# Fitting a nanobody to a helical surface

A surface that mixes hydrophobic and charged side chains poses a double problem: a binder must bury the former while leaving the latter with water or a polar partner. The target here, a ClbS/DfsB family four-helix bundle protein from Achromobacter, offered such a surface to a nanobody. All structures and binding effects described were computed, and none was measured.

Target: MKPPASRQELLCNIHARHRQFRLEIATIPASHFRQAVRLWPDHGLHADAAMVLTDVILWNTMILQFANDLSSGPLASYYRADAMLSRVDHLSSLFQRHFAASSLHELEALTMVGQARIVDSVARHSETSLFDPSVGPVKTLGGKIQCFTCMAYADALSKLRRWKQVM

Starting nanobody: EVQLLESGGGLVQPGGSLRLSCAASGFTSDDSIEYWVRQAPGKGPEWVSTIDVRSGSTYYADSVKGRFTISRDNSKNTLYLQMNSLRAEDTAVYYCAKLDISDVFNGGLYRGQGTLVTVSS

Numbering runs sequentially along each chain, without an antibody scheme. Initially, the binder's CDR3 loop covered the region around target T61, Q65, M84 and F95, while binder D31 and D52 formed salt bridges with target R117. Each step mutated the best binder so far, called the parent sequence.

## 1. D52->N, S102->E, V104->I

Versus the parent sequence, this variant was predicted to bind far worse. Binder D52 had paired with target R117, while binder S102 and V104 had made backbone hydrogen bonds to target Q65. Asparagine removed the charge needed for that pairing, but no reliable pose emerged to show the consequences.

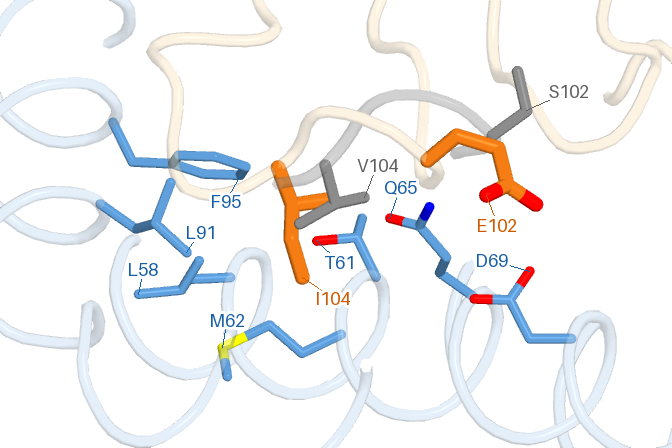
V104->I and S102->E are overlaid on the parent pose, old side chains gray and new ones orange, with target residues including T61, Q65 and F95 in blue. Only one of the repeated predictions is pictured each time, with dashes for its possible hydrogen bonds; the discussion ignores those that don't recur across predictions.

## 2. D52->N

With D52->N alone, predicted binding deteriorated sharply, and the binder could not be placed reliably. Asparagine is about the size of aspartate but neutral, so this parent sequence probably depended on the salt bridge to target R117.

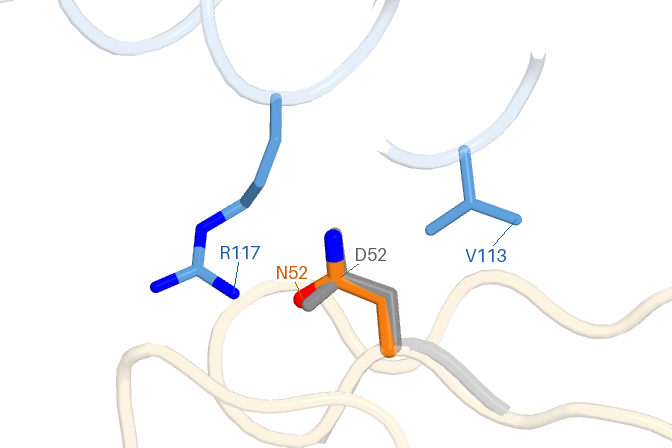
D52->N is overlaid on the parent pose beside target V113 and R117.

## 3. R54->Q, I101->L, V104->I

Applied together, these mutations were predicted to be detrimental. Binder Q54 removed a positive charge near target R117 and R124 but gave up a hydrogen bond to target N68. Backbone hydrogen bonds to target Q65 disappeared at binder positions 102 and 104, while one formed at L101. These losses may have outweighed the relief from repulsion.

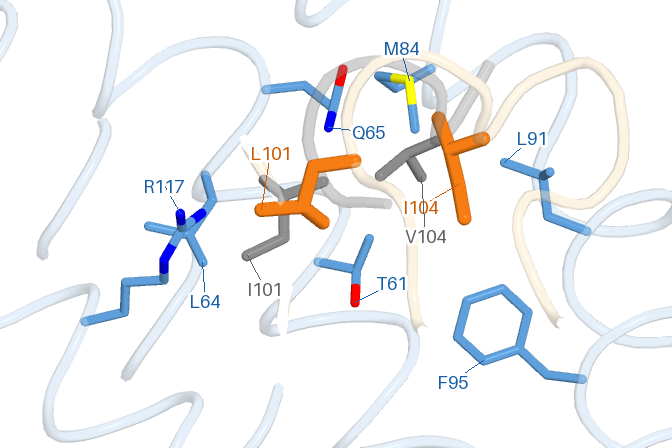
V104->I and I101->L are shown with target T61, L64, Q65 and F95.

## 4. D52->N, R54->I, V104->L, F105->L

These mutations severely compromised predicted affinity, leaving no trustworthy pose. The binder again lost the D52 charge facing target R117, and two residues that had rested against target M84 changed shape. Removing binder R54's positive charge did not rescue this combination.

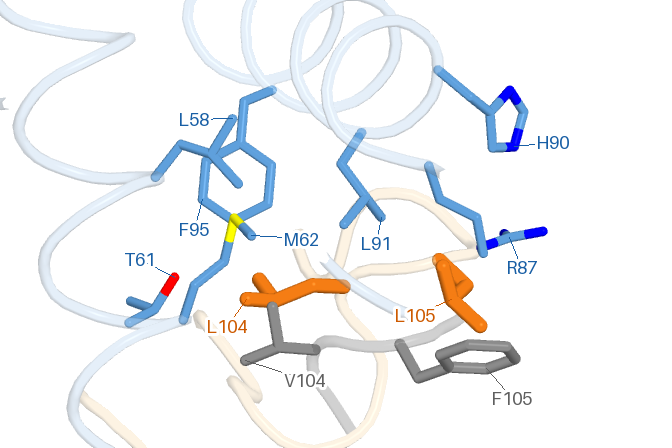
V104->L and F105->L are overlaid on the parent pose near target T61, R87 and L91.

## 5. R54->Q, D103->S, F105->L, L109->A

Versus the parent sequence, this variant was predicted to bind better. Binder Q54 hydrogen-bonded to target R117, where arginine had brought like charges together. Binder L105 still lay against target A83 and M84, and binder S103 remained peripheral. The smaller binder A109 kept target F95 and H98 but lost L94 and F99.

Charge relief was a plausible contributor, although R54->Q had also appeared in the unfavorable step 3 and could not take sole credit. All four mutations were carried forward.

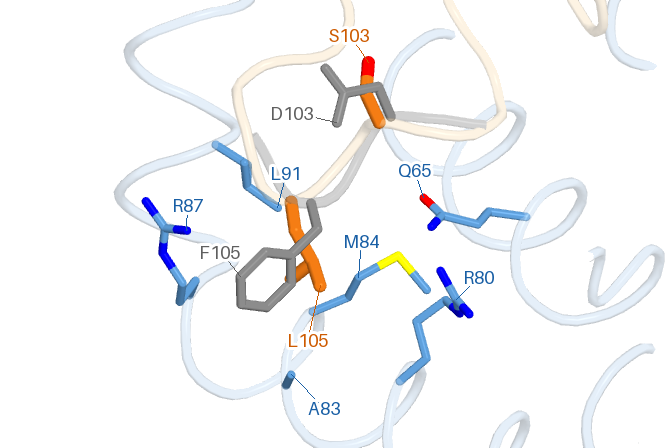
F105->L and D103->S are shown with target Q65, A83, M84 and R87.

## 6. Y59->M, G107->W, Y110->K

With these mutations, modelled binding deteriorated steeply, and no dependable pose remained. Binder Y59 had covered target V113, while binder G107 had only grazed target L91, L94 and F95. Tryptophan may have crowded that patch or restricted a loop shape that glycine allowed.

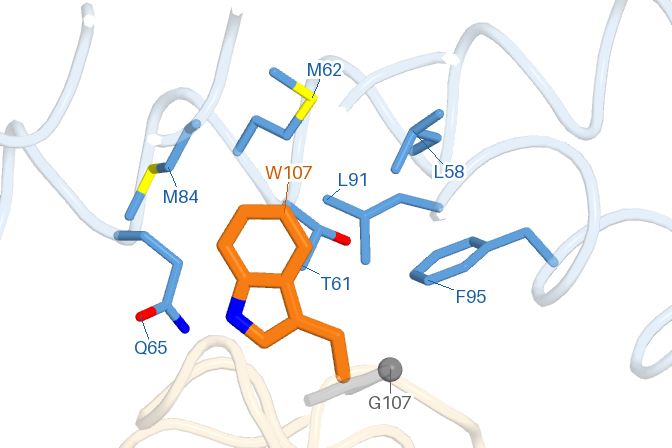
G107->W is shown with target M84, L91 and F95.

## 7. S32->F, I33->N, Y59->V, S103->Y

This set was predicted to be highly detrimental, and the binder's placement became uncertain. Binder I33 and Y59 had both pressed against target V113. Making one polar and shortening the other probably weakened that hydrophobic contact, though the two new aromatic rings could also have interfered.

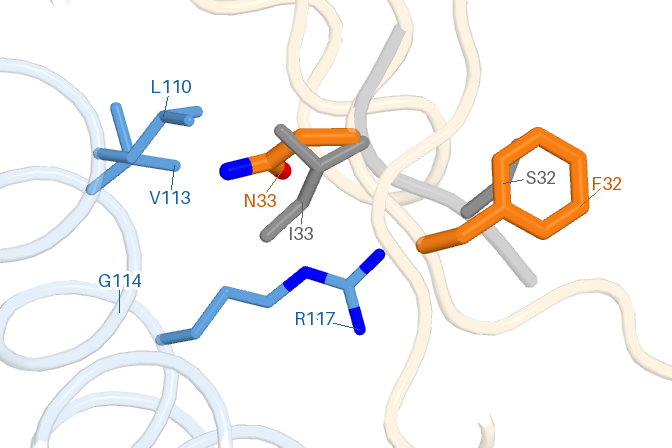
I33->N and S32->F are overlaid on the parent pose near target V113 and R117.

## 8. Q54->D, S102->T, G107->I

These mutations greatly compromised computed affinity. An acid near arginines might seem attractive, but binder D54 formed no salt bridge and lost glutamine's hydrogen bond to target R117. The backbone hydrogen bond from binder position 102 to target Q65 also vanished. New packing of binder I107 against target Q65 and L91 apparently did not compensate.

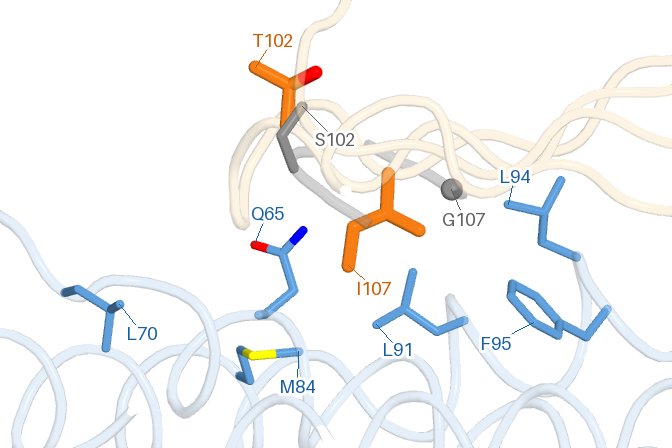
G107->I and S102->T are shown with target Q65, L91 and F95.

## 9. V104->I, L105->F, A109->L

Versus the parent sequence, this variant was predicted to bind worse. The larger binder F105 and L109 reached target L91 and F99, respectively. However, binder I104, while gaining target F95, lost target M84 and the backbone hydrogen bond to Q65. The combined bulk may have unsettled the loop.

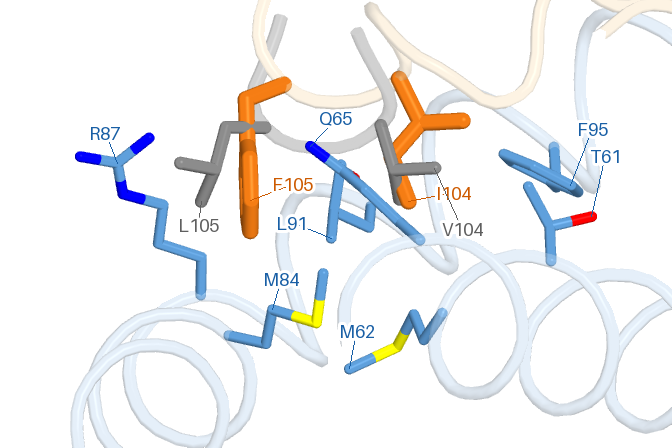
V104->I and L105->F are shown with target Q65, M84, L91 and F95.

## 10. D52->N

With D52->N, predicted binding improved over the parent sequence. Its salt bridge to target R117 disappeared, as did binder Q54's hydrogen bond to that arginine, and the pose shifted. Binder Y35 gained a hydrogen bond to target E106, binder W47 a backbone hydrogen bond to target H105, and binder P45 a contact with target S103. Binder V104 now lay against target L94, F95 and H98.

The same mutation had been very damaging in step 2. The step 5 mutations apparently made available another pose that did not need this salt bridge. N52 was carried forward.

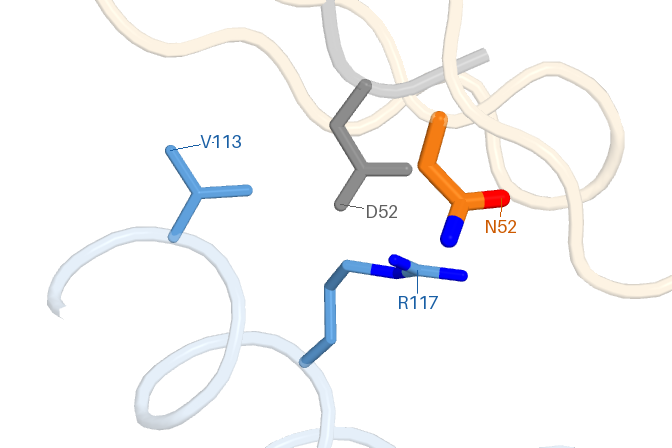
D52->N is shown with target V113 and R117.

## 11. N52->Y, L99->T, I101->D, V104->A

Applied to this binder, these mutations were predicted to be strongly detrimental, with no reliable pose. Binder L99, I101 and V104 had all touched target F95. Shrinking two and charging the third probably dismantled this hydrophobic cluster, since burying an unpaired carboxylate is costly.

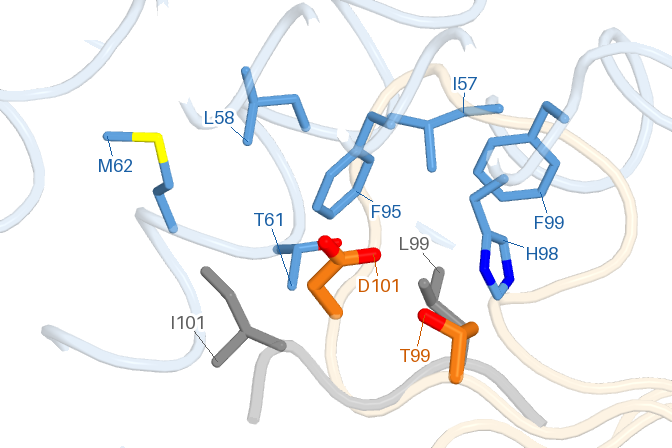
I101->D and L99->T are overlaid on the parent pose near target T61, F95 and F99.

## 12. L99->I, I101->L, L105->F

These mutations severely compromised predicted affinity and gave no convincing pose. Binder L99 had fitted against target F95 and F99, and binder L105 against target L91. All three replacements stayed hydrophobic, which suggested a problem of shape, such as isoleucine's branching next to the backbone at position 99.

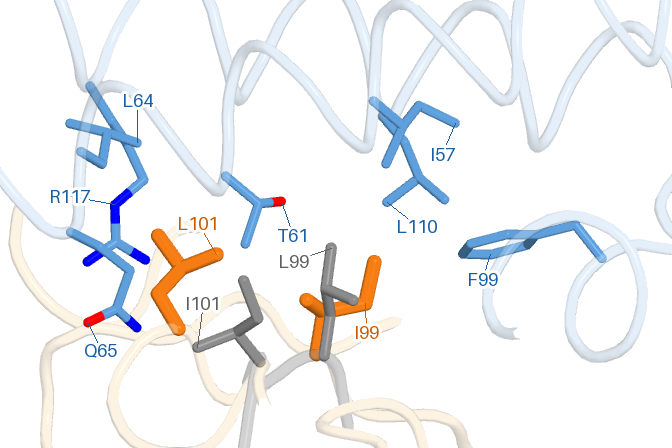
L99->I and I101->L are shown with target I57, T61 and F99.

## 13. I101->L, S102->E, V104->I

Versus the parent sequence, this variant was predicted to bind better. Binder L101 kept target F95 and exchanged T61 and M84 for Q65. Binder I104 brought an extra carbon to target L94, F95 and H98, while binder E102 made no lasting contact. Elsewhere, binder Y110 gained packing against target E106, and binder D31 lost its salt bridge to target R117.

Each mutation had appeared in an unfavorable set before, so the benefit probably depended on the shifted pose and neighboring residues. All three were carried forward.

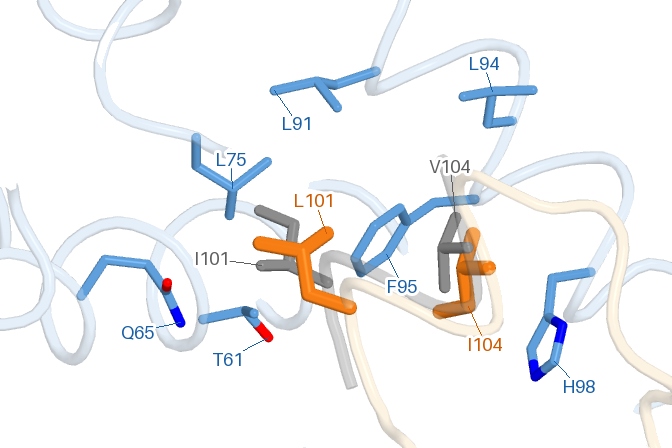
I101->L and V104->I are shown with target Q65, L94, F95 and H98.

## 14. N52->D, E102->S, L105->Y

With these mutations, computed binding deteriorated sharply. Binder D52 and D31 regained salt bridges to target R117, and binder Y105 met target R87. But the pose shifted, breaking binder P45's contact with target S103 and binder W47's backbone hydrogen bond to target H105. The ion pairs apparently came at the expense of overall fit.

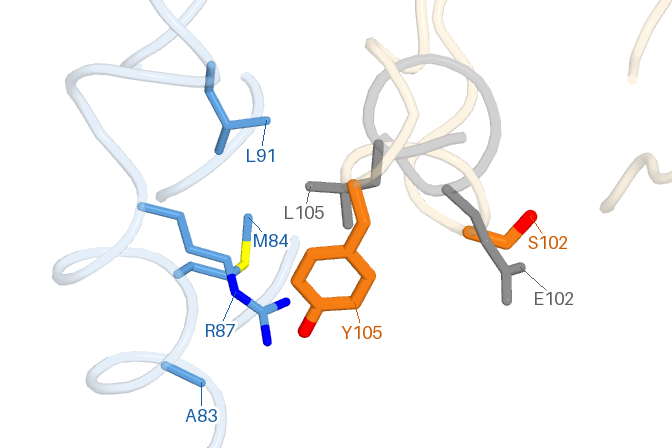
L105->Y and E102->S are shown near target M84, R87 and L91, with the parent binder overlaid on the new pose.

## 15. Y35->N, E102->I, L105->V, A109->L

This set was predicted to be very detrimental, leaving the pose unresolved. Of the four binder residues, only Y35 had made substantial contacts, hydrogen-bonding to target E106 and leaning on target L110. Asparagine's shorter reach was therefore the likeliest cause, though it was not tested alone.

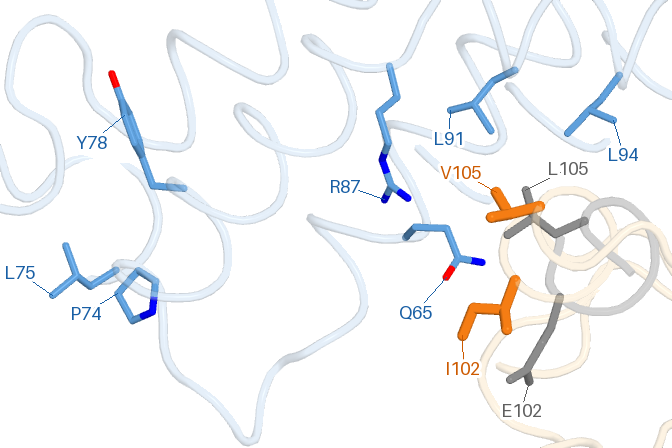
L105->V and E102->I are shown with target Y78, L91 and L94.

## 16. D30->K, V53->G, Q54->K

These mutations greatly compromised modelled affinity. Binder positions 30 and 53 had no stable contacts before or after, but binder K54 placed a positive charge near target R124. Repulsion was a plausible cause, and the framework also lost its packing against target S103 and its hydrogen bond to target H105.

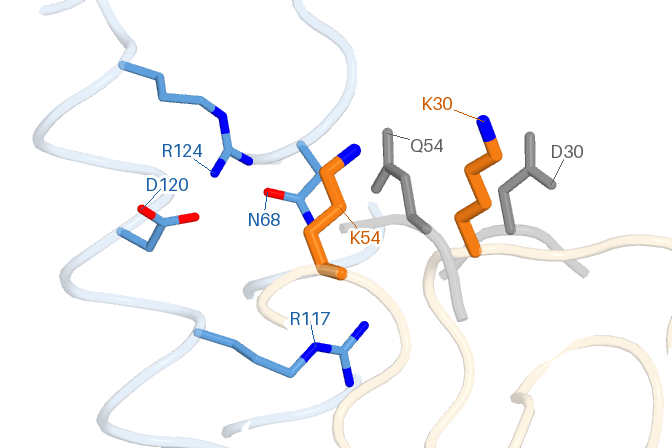
Q54->K and D30->K are shown with target R117, D120 and R124.

## 17. K98->N, L99->N, A109->L, Y110->Q

Versus the parent sequence, this variant was predicted to bind far worse. Binder Y110 had packed against target H98, F99 and E106 and hydrogen-bonded to target S102 and E106; glutamine kept only H98. Binder N99 also lost target F95. Weakening both central positions probably explained much of the decline.

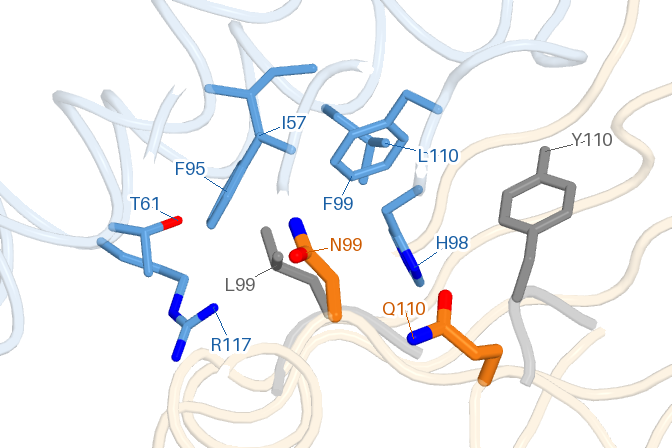
Y110->Q and L99->N are shown with target F95, H98 and F99.

## 18. D30->K, S103->D, I104->L

With these mutations, predicted binding deteriorated steeply, and no credible pose emerged. Only binder I104 had made steady contacts, with target L94, F95 and H98. Leucine may have fitted there poorly, but the contacts could not separate this from the two charge changes.

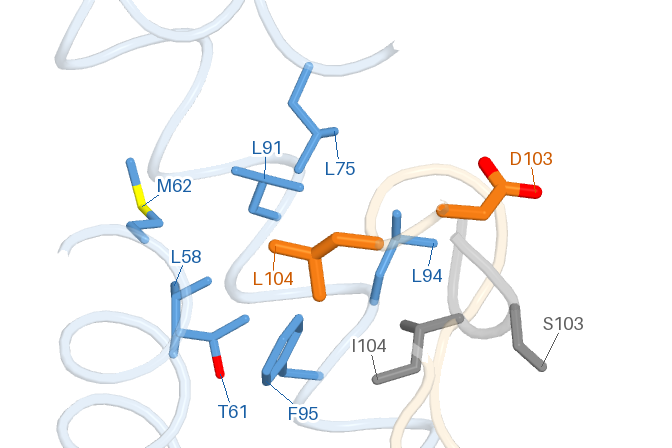
I104->L and S103->D are overlaid on the parent pose near target L91, L94 and F95.

## What the target wanted from a binder

The best design came from step 13 and was predicted to bind far better than the start. It carried D52->N, R54->Q, I101->L, S102->E, D103->S, V104->I, F105->L and L109->A.

Final nanobody: EVQLLESGGGLVQPGGSLRLSCAASGFTSDDSIEYWVRQAPGKGPEWVSTINVQSGSTYYADSVKGRFTISRDNSKNTLYLQMNSLRAEDTAVYYCAKLDLESILNGGAYRGQGTLVTVSS

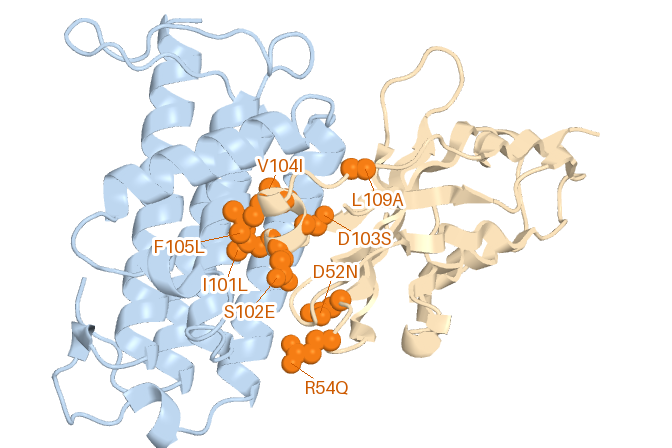
The final complex is shown with the target pale blue, the binder pale orange and side chains that differ from the start as orange spheres.

The predictions favored well-fitted aliphatic side chains at binder positions 99, 101 and 104 around target F95. Binder Y35 and Y110 supplied both rings for packing and hydrogen bonds to target E106. Binder I33 and Y59 covered target V113, while framework residues P45 and W47 held target S103 and H105. Near target R117 and R124, neutral amides were favored at binder positions 52 and 54, although N52 helped only after the step 5 mutations.

The predictions disfavored sets that made the hydrophobic contacts polar, replaced those tyrosines, added charge at binder position 54, or enlarged binder positions 105, 107 or 109. Because these mutations came in groups, their individual effects remained inferences. The one mutation tested alone showed that a salt bridge could be crucial in one modelled pose and dispensable in another.